# Changing a helical minibinder against methionine–tRNA ligase

The target was methionine–tRNA ligase, the enzyme that attaches methionine to its tRNA; the sequence used may represent a single domain.

Target sequence: MEITIDDFAKIEMKVGIVKKAERIEGTKLLRLIIDVGGEDRQIISGIAEYYTPEQMINKKVIVLTNLKPKMIRGYESQGMILAAGCKEDEEKGIKPSLLTPDSEVPSGTRIC

Starting binder, 79 residues: HHYDREIAIIEGKIKRIMPQLEPLYDLAEAQLAAVKANAGSGSYKELKKAWNATEDEVEYLEEIASELMQLVKELAANQ

The predicted pose of the binder on its target:
Amino acid sequence: MEITIDDFAKIEMKVGIVKKAERIEGTKLLRLIIDVGGEDRQIISGIAEYYTPEQMINKKVIVLTNLKPKMIRGYESQGMILAAGCKEDEEKGIKPSLLTPDSEVPSGTRIC
Amino acid sequence: HHYDREIAIIEGKIKRIMPQLEPLYDLAEAQLAAVKANAGSGSYKELKKAWNATEDEVEYLEEIASELMQLVKELAANQ
Repeated sequence: MEITIDDFAKIEMKVGIVKKAERIEGTKLLRLIIDVGGEDRQIISGIAEYYTPEQMINKKVIVLTNLKPKMIRGYESQGMILAAGCKEDEEKGIKPSLLTPDSEVPSGTRIC
Repeated sequence: HHYDREIAIIEGKIKRIMPQLEPLYDLAEAQLAAVKANAGSGSYKELKKAWNATEDEVEYLEEIASELMQLVKELAANQ
């Protein structure tokens, strides 16, 4: 299905910098605190099999910032980080790879 | 205020969901540990199926809680 540029304009994405990361014990989830340009977001992400908390600290990521908040393991998740490699790609041996800016940009820079 | 009673009822429903989720979280943790301990064994597929079923129930209850939290926010914003 094709979308219009007006459809894409409804999606708000920003560069974020991970300030805090921890495993949620007993799950495949990381709990992240991400600075998205003067505002921190708590985001729960299912990438713990592929990224450690240590790898995430200070990492620049792409954050979908206007996603409705969702409860995940008792935490409010306030967005989503983007990765190449979806659930079905694991069967093909493709591991999720987090999207990051190609060059230096500040946290809070809008994706367009 | 216009929606104080409705908000309190909905918040009560959210609070009652957590006791239902806690034993499922515990079960999912134990199941995931068993899956990891049996990687490459003949029981791996059955163990992973059980873990997935528990995760599906967790996701179902969490979606209900998320929908209720959104409703509370919408009602609060319209007072």

The target site comprised strand residues K70, M71, I72 and E76, and loop residues G26, T27, K28, K68, P69, R73 and G74. It was rich in positive side chains and offered exposed backbone for hydrogen bonding. The binder met it with two helices. All structures and binding outcomes described here were computed, and none was measured.

Each mutant was built from and compared with the reference, the best design up to that point. Changes always refer to binder residues.

## 1. V58I + E63N

Both positions lay on helix 2, where V58 only grazed target R73 and E63 had no steady contact. The mutant ranked better and became the reference. I58 packed against target R73, and N63 hydrogen-bonded to target K70. Isoleucine's extra carbon probably reached the arginine more easily, though either change could have supplied the gain.

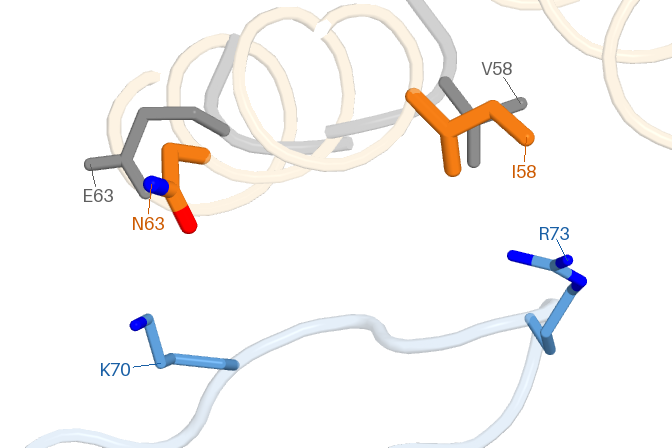
V58I + E63N with target K70 and R73; close-ups show old side chains in gray, new ones in orange and target residues in blue. The close-ups each come from a single predicted structure, whose polar contacts are dashed; the text counts only contacts that most of the models share.

## 2. Q70N

Binder Q70, further along helix 2, had no lasting contact with the target. Predicted binding was greatly improved, and the change was kept. N70 hydrogen-bonded to the backbone of target P69, and binder M69 now packed on that proline too. The shorter side chain apparently placed its amide at a better distance from the backbone carbonyl.

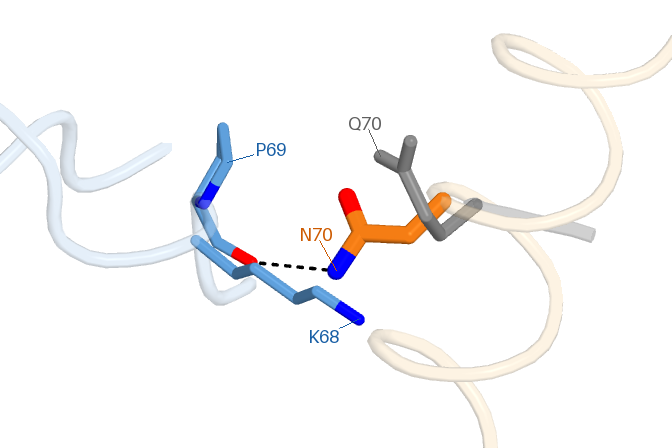
Q70N with target K68 and P69.

## 3. Y25W + L32W + A65F + N70V

On helix 1, Y25 packed on target R73 and L32 on target T27 and K28. On helix 2, A65 had no steady contact and N70 bonded to target P69. The mutant scored far below the reference and was dropped.

W25 still met target R73, W32 moved to target G26 and E49, and F65 reached target M71. Binder K48 and D56 gained salt bridges to target E49 and K87, respectively. However, V70 could not keep the hydrogen bond, and binder I58 and M69 lost their packing on target R73 and P69. The new contacts apparently did not make up for those displaced.

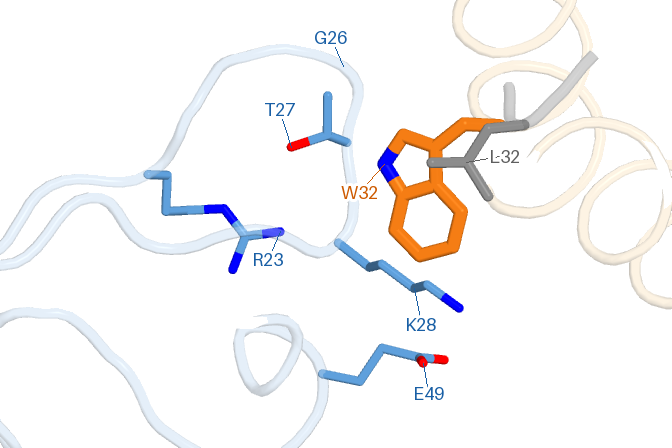
L32W with target R23, G26, T27, K28 and E49.

## 4. L32N + W51F + E62R + S66L

L32 and helix 2 residue W51 both packed on target K28. E62 and S66 lay against target I72 and K70 and hydrogen-bonded to the backbone of target R73 and M71, respectively. The changes were predicted to impair binding severely and were discarded. No reliable pose emerged. Leucine cannot reproduce serine's side-chain hydrogen bond, and arginine added positive charge near a positive site; either may have contributed.

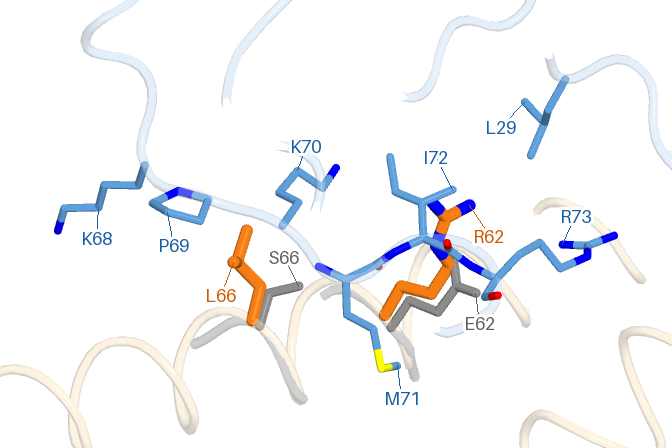
E62R + S66L laid onto the reference pose, with target L29, K68, P69, K70, M71, I72 and R73.

## 5. E29F

E29, on helix 1, rested against target G26. The mutant ranked far worse, so glutamate stayed. F29 touched both target E25 and G26, and this wider contact did not itself explain the drop. Possibly the ring was too bulky for a place where the helix passed close to a glycine.

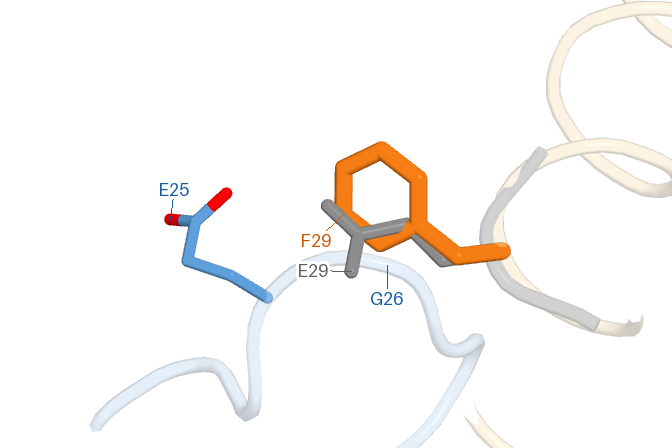
E29F with target E25 and G26.

## 6. A33E + Y44N + E57K + N70Q

A33 on helix 1 and Y44 and E57 on helix 2 had no steady target contacts, while N70 bonded to the backbone of target P69. Predicted binding was sharply reduced, and the reference stood. None of the new residues engaged the target, and binder M69 lost its packing on P69. Since N70Q reversed the single change in mutant 2, it was the likeliest cause.

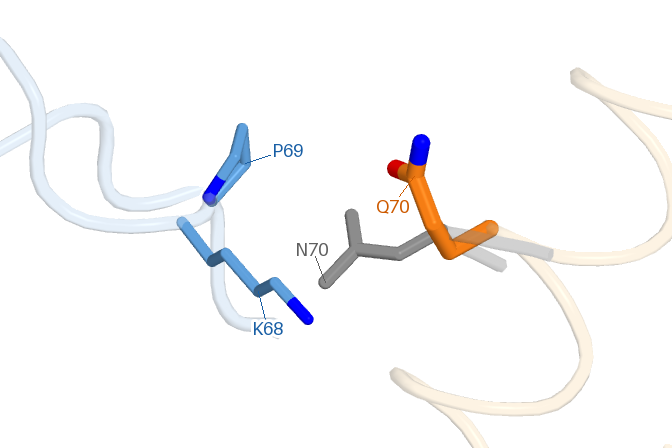
N70Q with target K68 and P69.

## 7. E62D + N63S

E62 packed on target I72 and bonded to the backbone of target R73, while N63 bonded to target K70. Shortening both was predicted to destabilize the complex strongly, and neither change was kept. The binder could not be placed with confidence. Aspartate preserved the charge but may have fallen short of the backbone, although its effect could not be separated from that of N63S.

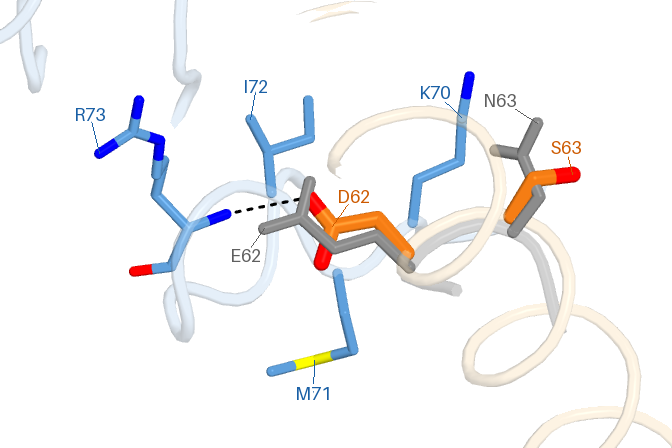
E62D + N63S with target K70, M71, I72 and R73.

## 8. L21P + Y25F + E55Q + N70Q

L21, on helix 1, had no steady contact. Y25 packed on target R73, helix 2 residue E55 formed a salt bridge with that arginine, and N70 bonded to target P69. This mutant scored far below the reference and was set aside. Its pose was uncertain. Plausible causes included a proline disrupting helix 1, the lost charge at 55 and the return to glutamine at 70.

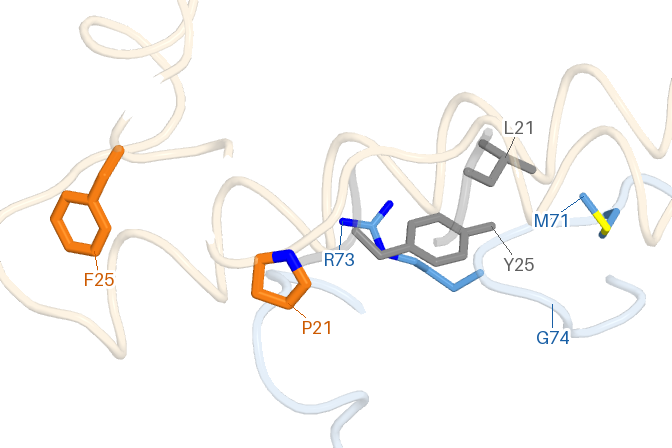
Y25F + L21P laid onto the reference pose, with target M71, R73 and G74.

## 9. Y25W

Y25 lay against the side chain of target R73. With tryptophan as the only change, the mutant ranked far worse and was not retained. There was no dependable pose from which to read a cause. The larger ring may have been hard to accommodate in this particular reference.

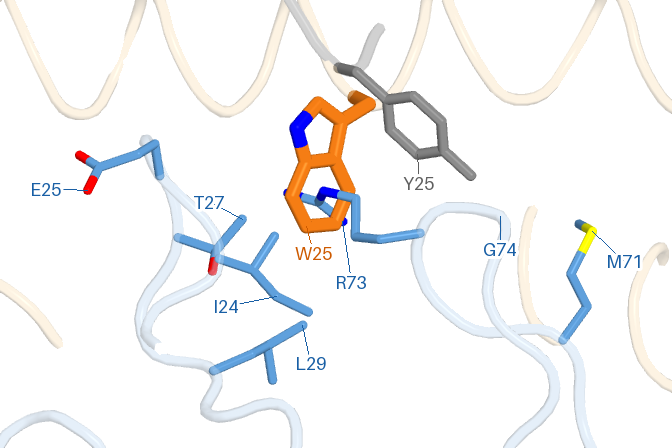
Y25W laid onto the reference pose, with target I24, E25, T27, L29, M71, R73 and G74.

## 10. E29A + W51Y + S66T + K73Y

E29 touched target G26, and W51 touched target K28. S66 packed on target K70 and bonded to the backbone of target M71, while binder K73, on helix 2, formed a salt bridge with target E76. Together the changes were predicted to improve binding, and all four entered the reference.

A29, Y51 and T66 preserved their predecessors' contacts. Y73 packed on target P69 and E76 and hydrogen-bonded to E76. Binder M69 gained packing on target K70, while binder N63 lost its bond to that lysine. Broader packing, with the backbone bond at 66 intact, may explain the gain, but no change was tested alone.

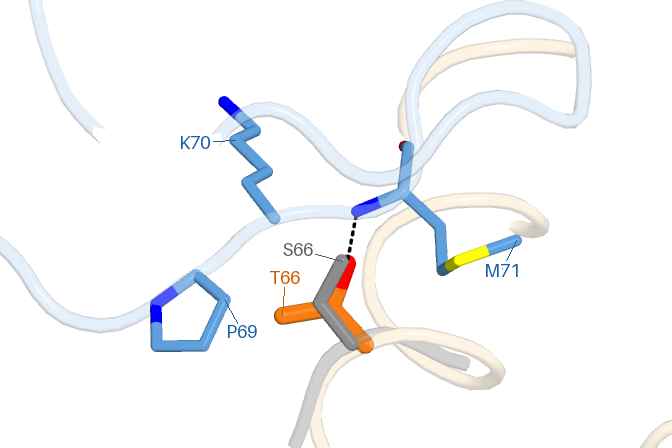
S66T with target P69, K70 and M71.

## 11. Y51K

Y51 packed against target K28. Predicted binding was reduced, and tyrosine remained. K51 made no steady contact, although binder Y25 picked up a hydrogen bond to the backbone of target G74. An aromatic ring can lie along a lysine's carbon chain, whereas a second lysine probably offered poorer packing and some charge repulsion.

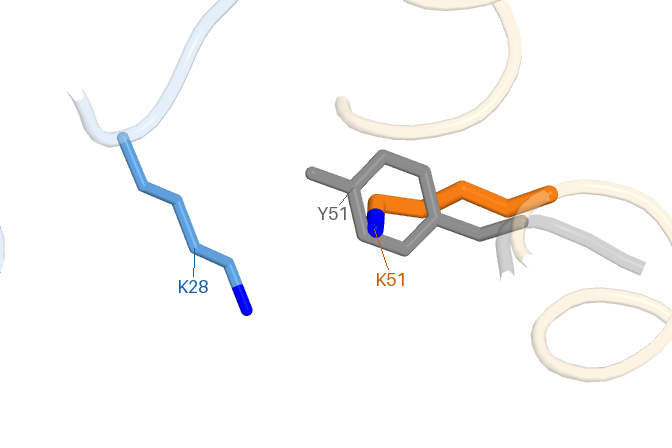
Y51K with target K28.

## 12. E55Y + T66N

E55 paired with target R73, and T66 packed on target K70 while bonding to the backbone of target M71. The mutant ranked far worse and was abandoned. Its placement was unreliable. Tyrosine removed the charge needed for the salt bridge, and asparagine may have been a poor geometric substitute for a short hydroxyl side chain.

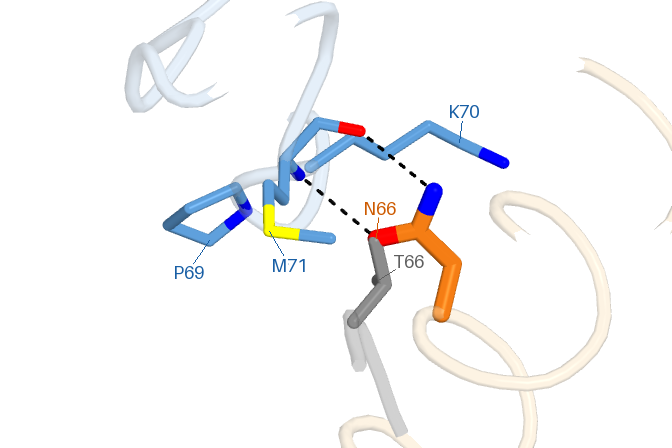
T66N with target P69, K70 and M71.

## 13. I9R + Y25W + S43A + Y73K

I9 on helix 1 and S43 on helix 2 had no steady contacts. Y25 packed on target R73, and Y73 engaged target P69 and E76. Predicted binding was essentially unchanged, so the reference was kept.

R9 and A43 made no lasting contacts, and W25 packed on target R73 and G74. Binder K73 touched target P69 and restored the salt bridge to target E76, suggesting that either lysine or tyrosine could serve there. Given mutant 9, tolerance of W25 seemed to depend on the surrounding sequence, for reasons the contacts did not reveal.

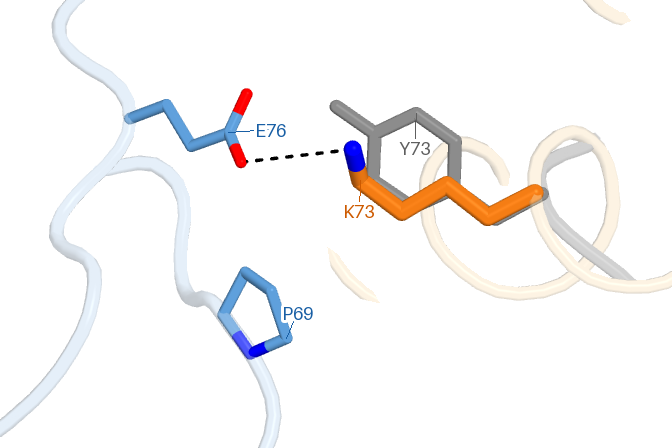
Y73K with target P69 and E76.

## 14. A29L

A29 sat against target G26. Leucine was predicted to destabilize the complex greatly and was not adopted. The pose shifted, with L29 packing on target E25 instead. Binder L32 lost target T27 and K28, and binder Y51 also lost K28. Together with E29F, this suggested that a bulky hydrophobic group fitted poorly against the loop, where alanine and flexible glutamate had been accommodated.

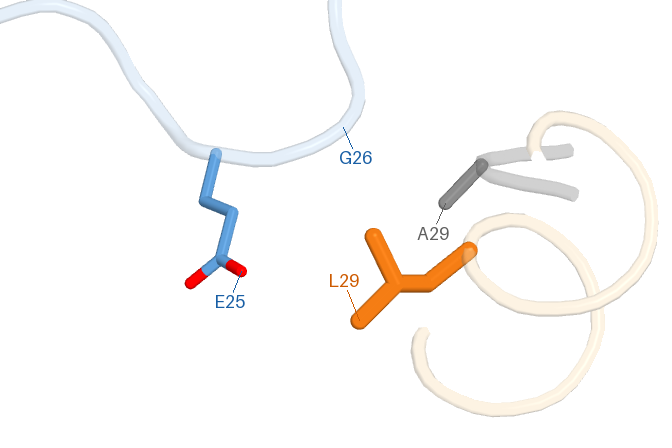
A29L with target E25 and G26.

## 15. L32I + E55D + E62Q + N70R

L32 packed on target T27 and K28, and E55 paired with target R73. E62 lay on target I72 and bonded to the R73 backbone, while N70 bonded to target P69. The mutant scored far below the reference and was discarded. No trustworthy pose was obtained. Three changes were chemically conservative, but altered shape, reach or charge may have mattered, as may the long arginine at 70.

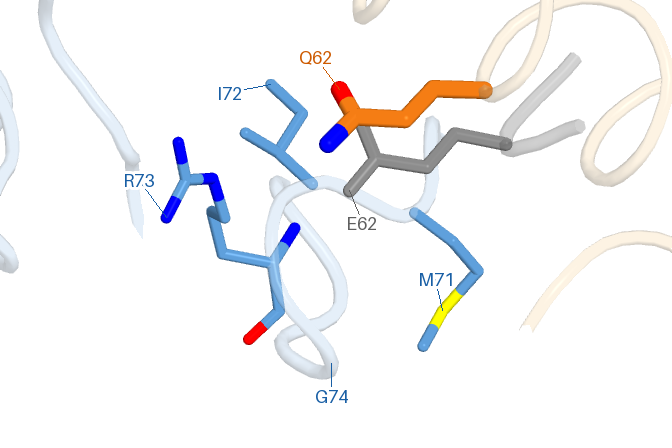
E62Q with target M71, I72, R73 and G74.

## 16. E55R + E62F + N70D + Y73K

E55 and E62 held the side chain and backbone of target R73, respectively. N70 bonded to target P69, and Y73 contacted target P69 and E76. Predicted binding was greatly reduced, leaving the reference in place. The binder had no well-defined pose. Arginine at 55 likely repelled target R73, and neither phenylalanine nor charged aspartate could supply the original side-chain hydrogen bonds.

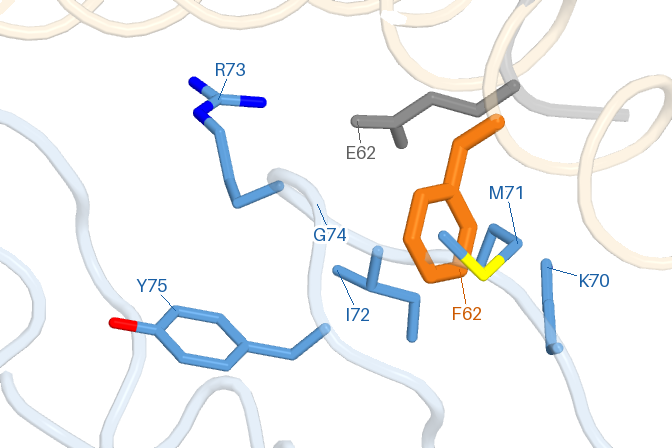
E62F laid onto the reference pose, with target K70, M71, I72, R73, G74 and Y75.

## The final design and what the target wants

Mutant 10 was the best design overall. It carried E29A + W51Y + V58I + E63N + S66T + Q70N + K73Y, ranked far better than the start and had a confidently predicted interface.

Final binder: HHYDREIAIIEGKIKRIMPQLEPLYDLAAAQLAAVKANAGSGSYKELKKAYNATEDEIEYLENIATELMNLVYELAANQ

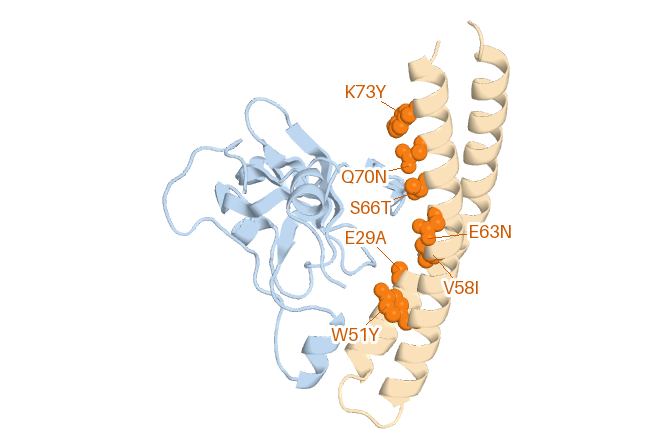
The final complex, with the target in pale blue, the binder in pale orange and side chains that differ from the start as orange spheres.

The predictions favored a row of helix 2 side chains bonding to the target's backbone: E62 to target R73, serine or threonine at 66 to target M71, and N70 to target P69. Asparagine at 70 had the clearest support, since it outperformed glutamine as a single change. Nearby, binder M69 packed across target P69, K70, M71 and E76, and either tyrosine or lysine at binder position 73 engaged target E76.

Around target R73, the favored arrangement was a salt bridge from E55 with packing from I58 and Y25; tryptophan at 25 was tolerated only in one sequence context. At the target's G26–K28 loop, the predictions favored a small residue such as alanine at 29, leucine at 32 and an aromatic ring at 51.

They argued against bulky hydrophobic residues at 29, lysine at 51 and replacement of N70. Every mutant altering E55 or E62 also lost a reliable pose, though always alongside other changes. Extra contacts alone did not ensure a better ranking, particularly when established ones were displaced.